User: The target is a DUF4377 domain-containing protein from Marivirga.

Target sequence: MKNKFFLFIAFALLLSCTEDEVYTDSELVAQKIQSVIDQENVTHVLIARLNSNNSWFTVDSSTDFEIDGIFIRINDNVPSSYNLDKLFEYEIRRNFDDTLIELVLYFSI

Starting binder: SLSLEEAREELRDLVPRAKDYLISLLERENTPEARELIRKVENAGIDEFLDVISEVIDFYTDLVENEGFDHLQFSVEAARQLYAIVAKAIEAAQ

Modelled complex:
């Protein structure tokens, strides 16, 4: 009885350990961005792209967004998804009293 | 409500923090105009501070509306909010 119970516990622990996943670089970026959203209490996302004059312009912005695999989805009037594999840089912007927290995602292409 | 003395103390504490915020906002813009606004913010007395914040609002509004830098709309709204906060504090201290 006691030896069979210990073997069951050991077997269950081995099954838990066999589910480790290997993530691609893009998946790690997506996980990082999700972590930033959660930790900073991000209220807004803005998608910026580099134009031909090396100036940033807004492609999209919303308060309704989610990470879906390696994409960030902007759930606005016309839903759009942006491939985080193309992310160049991100930053956090805050207003004076921290009631607005904007995550700016810069895409080079 | 705050007493007049308490309101003046709050304004005295607010102004340096408001200046630091505006400078941090403008420092992200690497332009001669932004650097000039930083100097104006640094040197503003209380009588001119709202006018200087209004110049910062106009600077970002021009970038958004006339230069196509829509990603700076947050900076327009942040500067407008700060204007309202400082204006309310000035009124309470008078």
């Amino acid at each position: 009885m006691k030896n069979k119970f210990f073997l069951f516990i050991a077997f269950a622990l081995l099954l838990s350990c066999t589910e480790d996943e290997v993530y691609t670089d893009s998946e790690l970026v997506a996980q990082k961005i999700q972590s930033v959203i959660d930790q900073e209490n991000v209220t807004h996302v803005l998608i910026a792209r580099l134009n031909s004059n090396n100036s940033w312009f807004t492609v999209d912005s919303s308060t309704d967004f989610e990470i879906d695999g390696i994409f960030i989805r902007i759930n606005d009037n016309v839903p759009s998804s942006y491939n985080l594999d193309k992310l160049f840089e991100y930053e956090i912007r805050r207003n004076f009293d921290d009631t607005l927290i904007e995550l700016v995602l810069y895409f080079s292409i | 409500s705050l007493s007049l003395e308490e309101a003046r103390e709050e304004l005295r504490d607010l102004v340096p923090r408001a200046k630091d915020y505006l400078i941090s906002l403008l420092e992200r813009e690497n332009t001669p105009e932004a650097r000039e606004l930083i100097r104006k913010v640094e040197n503003a007395g209380i009588d001119e501070f709202l006018d200087v914040i209004s110049e910062v609002i106009d600077f970002y509004t021009d970038l958004v509306e006339n230069e196509g830098f829509d990603h700076l709309q947050f900076s327009v709204e942040a500067a407008r909010q700060l204007y309202a906060i400082v204006a309310k504090a000035i009124e309470a201290a008078q």

Reply: All structures and outcomes here are predicted rather than measured, and real binding may differ.

User: What does phenylalanine do in place of binder Leu82, which rests against target Phe96?

Reply: It is expected to hurt. The ring still meets Phe96, but binder Tyr21 loses a hydrogen bond and binder Arg28 a salt bridge, perhaps because the bulk shifts the binder.

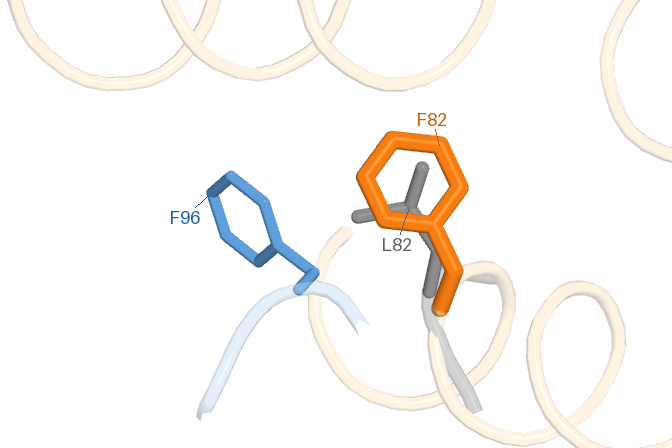
Phenylalanine (orange) in place of Leu82 (gray) beside target Phe96 (blue), with the old binder overlaid on the new pose. Here and below, any dashes link polar atoms that lie close in one sampled model; the text counts only contacts that most of the models share.

User: Binder Leu14 also touches Phe96. What about arginine there, with methionine in place of Leu82?

Reply: The pair is predicted to weaken binding greatly. No reliable binding arrangement emerges, so contacts cannot explain why.

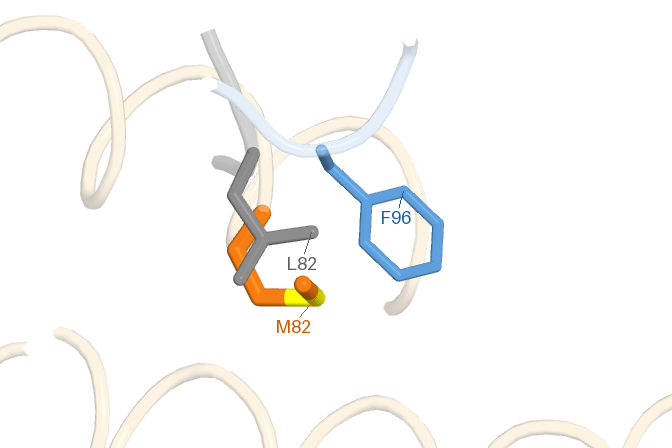
Methionine in place of Leu82, near target Phe96.

User: And lysine in place of Tyr21, which touches target Asn95 and Phe96 and hydrogen-bonds to Arg94's backbone?

Reply: The calculation disfavors it. Lysine keeps the bond and the Phe96 contact but loses Asn95, suggesting that a slender chain covers this loop less well than a ring.

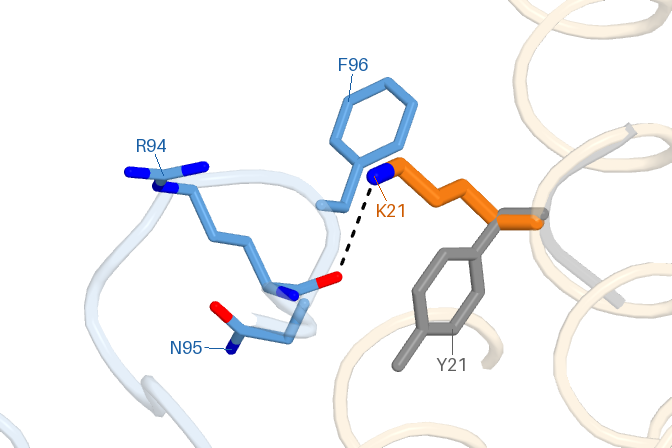
Lysine in place of Tyr21, overlaid beside target Arg94, Asn95 and Phe96.

User: What about tryptophan in place of that tyrosine?

Reply: This mutant is predicted to strengthen binding and displaces the starting design as the incumbent. Tryptophan retains tyrosine's contacts and adds a hydrogen bond to target Asn95's backbone, while binder Ala18 now meets Phe96. The broader ring probably fits the loop better.

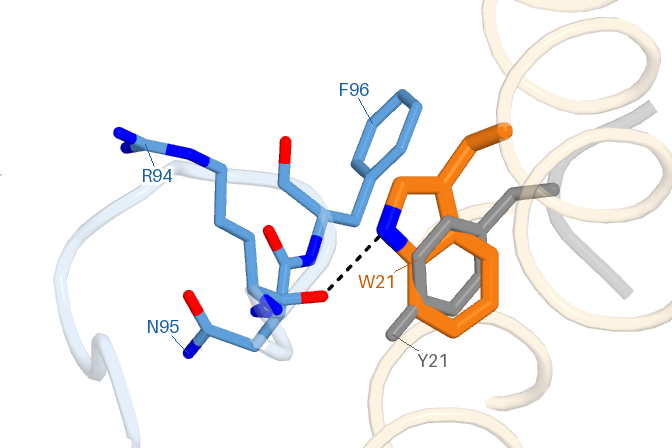
Tryptophan in place of Tyr21, with target Arg94, Asn95 and Phe96.

User: Binder His71 now touches and hydrogen-bonds to target Trp56 and Tyr106. What about phenylalanine there, plus leucine in place of Ala79, which has no stable contact?

Reply: Together they are expected to hurt. Phe71 lies against target Leu46 and Arg93 instead, its loop loses bonds to target Ser55 and Trp56, and Leu79 finds no partner. Histidine's polar ring may help position the loop.

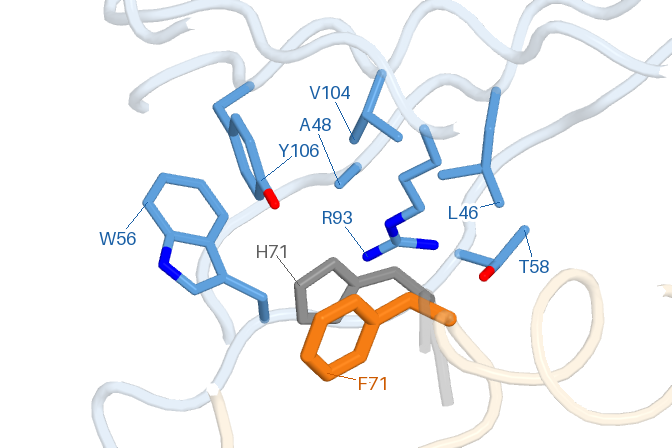
Phenylalanine in place of His71, amid target Leu46, Trp56, Arg93 and Tyr106.

User: How about glutamine in place of Glu67, which grazes target Ser55, and glutamate in place of Phe69, which leans on Ser55 and Trp56?

Reply: They are predicted to stabilize the complex, and both enter the incumbent. Gln67's backbone bonds to Ser55, taking over from binder Gly68, while Glu69 touches Ser55 and bonds to Trp56's backbone. Polar contacts may suit this strand, though neither replacement is tested alone.

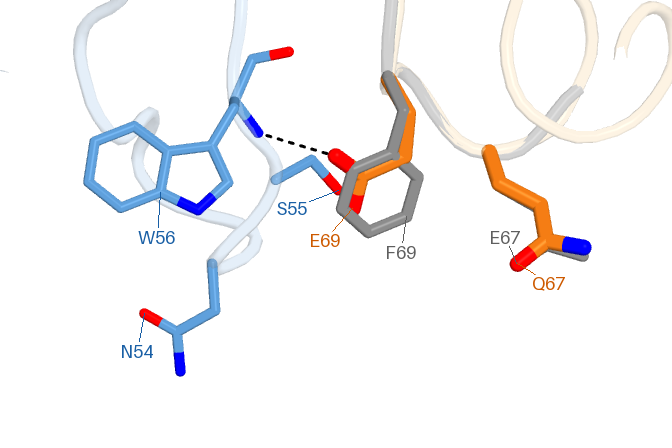
Glutamine in place of Glu67 and glutamate in place of Phe69, beside target Asn54, Ser55 and Trp56.

User: Binder Phe74 nestles among target Arg93, Arg94, Asn95, Leu100 and Glu102. What does tyrosine do there?

Reply: It is predicted to weaken binding, despite new hydrogen bonds to the backbones of Arg93, Asn95 and Leu100. Stripping water from the hydroxyl may cost more than those bonds repay.

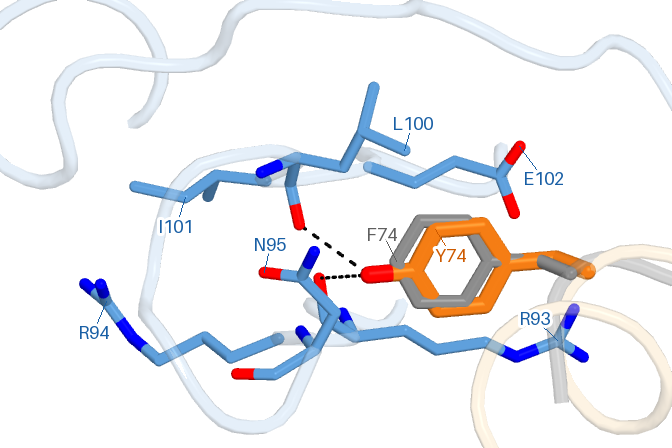
Tyrosine in place of Phe74, among target Arg93, Asn95 and Leu100.

User: Consider tyrosine in place of Trp21, against the target's Arg94 to Phe96, and valine in place of Arg28, which bonds to target Glu91 and Ile92.

Reply: This mutant is disfavored by the calculation. Tyr21 still binds Arg94's backbone, but valine cannot form the Glu91 salt bridge, and binder Ala18 leaves Phe96. Both replacements may contribute.

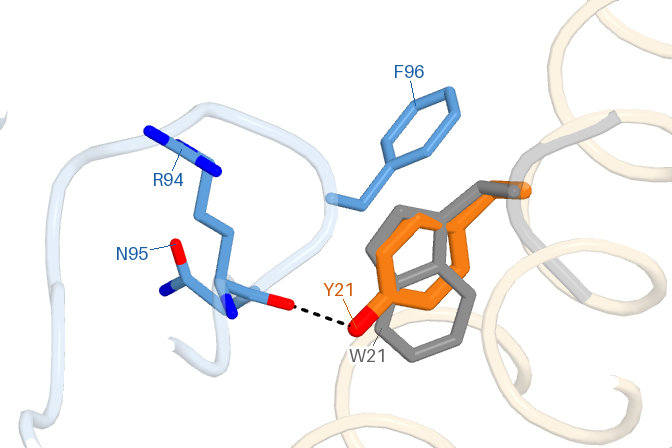
Tyrosine in place of Trp21, with target Arg94, Asn95 and Phe96.

User: What about serine in place of Leu14, against target Phe96?

Reply: That is expected to hurt. Serine hardly reaches the ring, and some contacts of the binder's loop also disappear. Phe96 probably needs a larger, nonpolar neighbor.

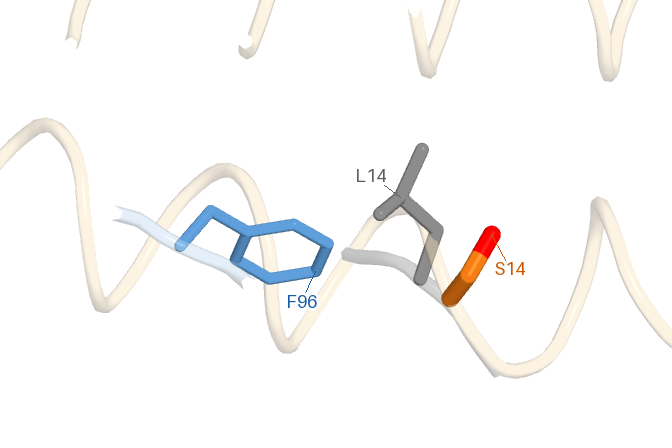
Serine in place of Leu14, near target Phe96.

User: And threonine in place of Glu69, beside target Ser55 and Trp56, with valine in place of Phe74 in its pocket?

Reply: They are predicted to destabilize the complex. Threonine loses the Trp56 bond, and valine misses target Arg94 and Asn95. Both may be too short.

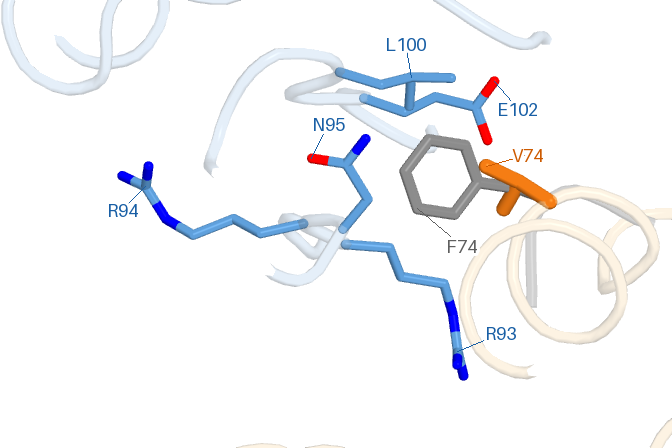
Valine in place of Phe74, among target Arg93, Leu100 and Glu102.

User: What about tyrosine in place of Leu25, which lacks a lasting contact, and serine in place of Asp70, which touches target Phe57 and bonds to Thr58?

Reply: The pair is expected to help and joins the incumbent. Tyr25 lies against target Arg94 and bonds to its backbone. Ser70 still bonds to Thr58, and the backbones of binder Ser70 and His71 pair with that of target Trp56. Either site could supply the gain.

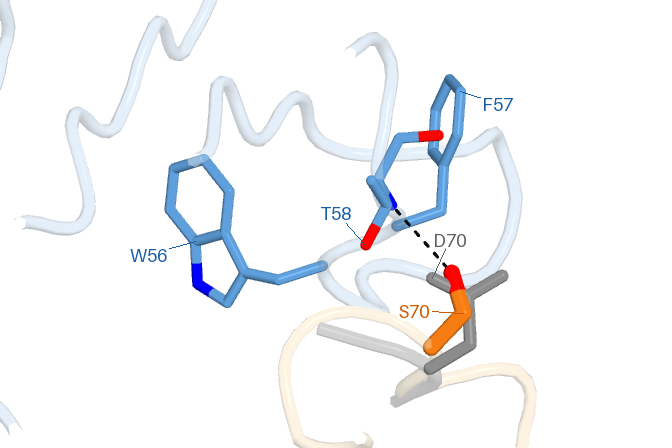
Serine in place of Asp70, beside target Trp56, Phe57 and Thr58.

User: On this incumbent, how does tyrosine fare in place of Phe74, whose contacts are unchanged?

Reply: Again the calculation disfavors it. Tyrosine keeps all the packing and makes the same backbone bonds as before, consistent with a penalty for burying its hydroxyl.

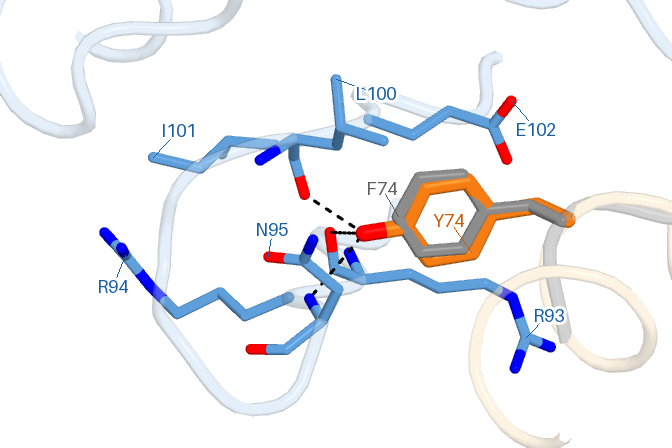
Tyrosine in place of Phe74, with target Arg93, Asn95 and Leu100.

User: What about tryptophan in place of Phe74 in that pocket, with leucine in place of Glu69, which bonds to target Trp56?

Reply: This mutant is predicted to destabilize the complex severely. Tryptophan loses target Leu100, while leucine touches target Ser55 but gives up the Trp56 bond. An oversized ring and a loosened loop may both matter.

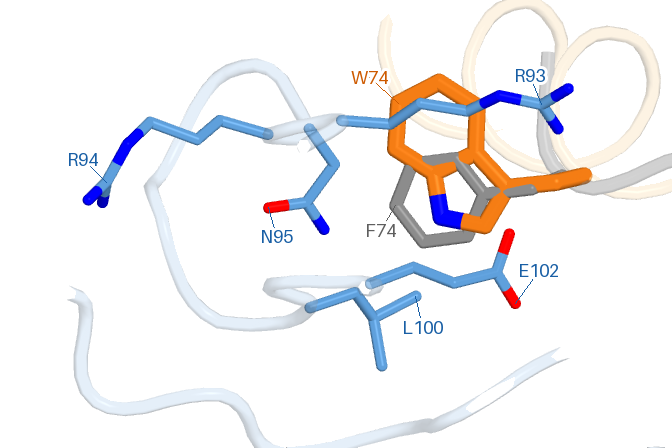
Tryptophan in place of Phe74, among target Arg93, Leu100 and Glu102.

User: And tyrosine in place of Leu72, which brushes target Arg93, with glutamine in place of Leu82, against target Phe96?

Reply: They are expected to hurt badly. Tyr72 meets target Thr58 and Gln82 stays on Phe96, but binder His71 loses its backbone pairing with target Trp56. The cause could be loop distortion, a polar amide against Phe96, or both.

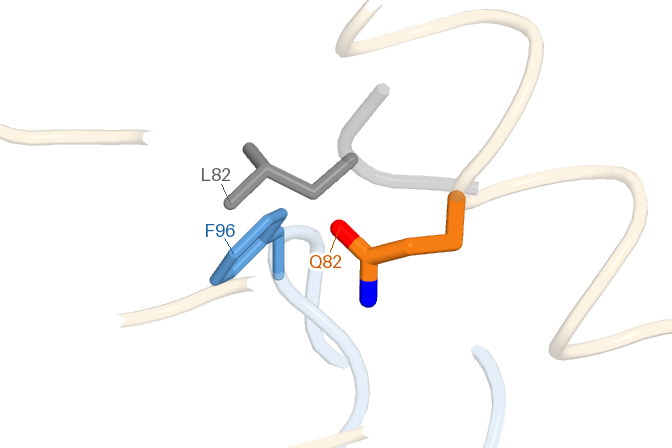
Glutamine in place of Leu82, near target Phe96.

User: What about isoleucine in place of Leu72 and tyrosine in place of Phe74, both beside target Arg93?

Reply: The calculation strongly disfavors them. Ile72 only skims Arg93, Tyr74 makes its usual bonds, and binder His71 loses that same pairing. Since tyrosine alone costs less, isoleucine's branching near the backbone may strain the loop.

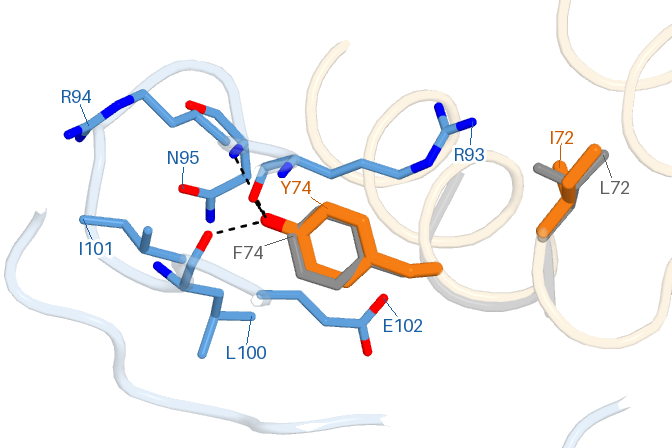
Isoleucine in place of Leu72 and tyrosine in place of Phe74, near target Arg93, Asn95 and Leu100.

User: How about lysine in place of Ser70, which bonds to target Trp56 and Thr58, and leucine in place of the pocket-filling Phe74?

Reply: Binding is predicted to weaken sharply. Lysine loses those bonds, and leucine packs only against target Glu102, so two anchors probably loosen together.

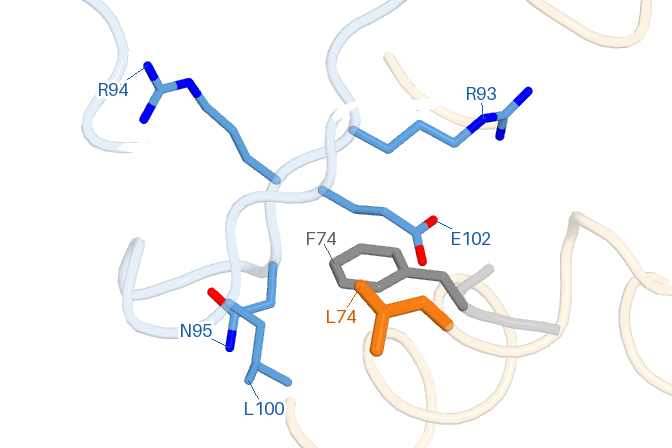
Leucine in place of Phe74, among target Arg93, Leu100 and Glu102.

User: And tryptophan in place of Arg17, against target Phe96, with leucine in place of Tyr25, against target Arg94?

Reply: The combination is expected to hurt. Trp17 still meets Phe96, but Leu25 loses Arg94, and binder His71 loses its backbone bond to target Trp56. Removing tyrosine is a plausible cause, though its effect is not isolated.

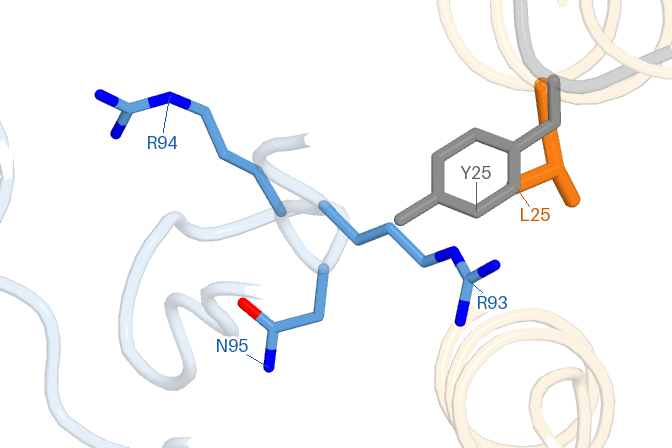
Leucine in place of Tyr25, near target Arg93, Arg94 and Asn95.

User: What about leucine in place of Ile85, which just reaches target Phe96?

Reply: Predicted binding is essentially unchanged, so the incumbent stays. Leucine sits more fully against Phe96, perhaps offset by binder Gln81 losing target Asn95 and Asp97.

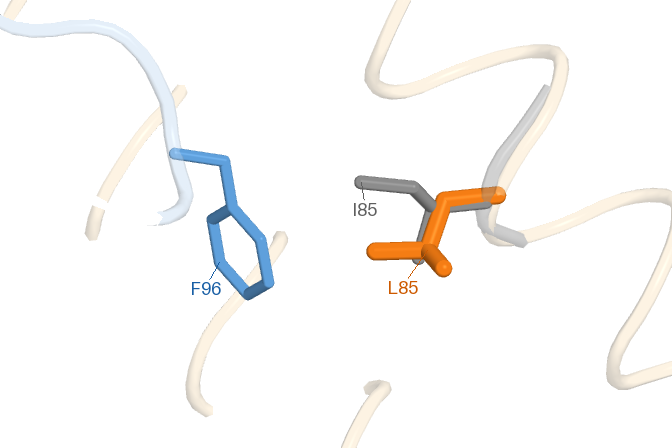
Leucine in place of Ile85, beside target Phe96.

User: Which design comes out best?

Reply: The incumbent, which is predicted to bind far more strongly than the starting design. It carries Trp21, Tyr25, Gln67, Glu69 and Ser70.

Final binder: SLSLEEAREELRDLVPRAKDWLISYLERENTPEARELIRKVENAGIDEFLDVISEVIDFYTDLVENQGESHLQFSVEAARQLYAIVAKAIEAAQ

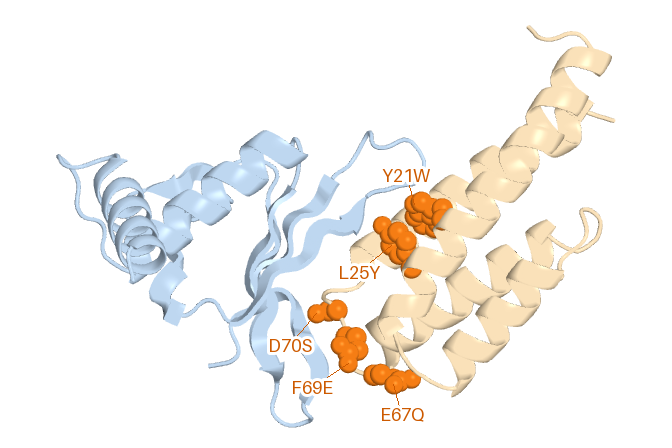
The final complex, with the target pale blue, the binder pale orange and replaced side chains as orange spheres.

User: What does this target want from a binder?

Reply: The predictions favor surrounding target Phe96 with binder Leu14, Arg17, Ala18, Trp21 and Leu82. Tryptophan outdoes tyrosine at 21, and leucine is preferred to serine at 14 and phenylalanine at 82. Nearby, binder Tyr25 bonds to target Arg94's backbone, and binder Arg28 pairs with target Glu91.

Phenylalanine is the favored residue at binder position 74, in the pocket lined by target Arg93, Leu100 and Glu102. Along the target strand from Ser55 to Thr58, the predictions favor a polar binder loop of Gln67, Glu69, Ser70 and His71, held largely by backbone hydrogen bonds.

They argue against tyrosine at 74, despite its extra hydrogen bonds. Resizing that side chain or disturbing the loop's backbone pairing also looks costly, though that evidence comes from paired replacements.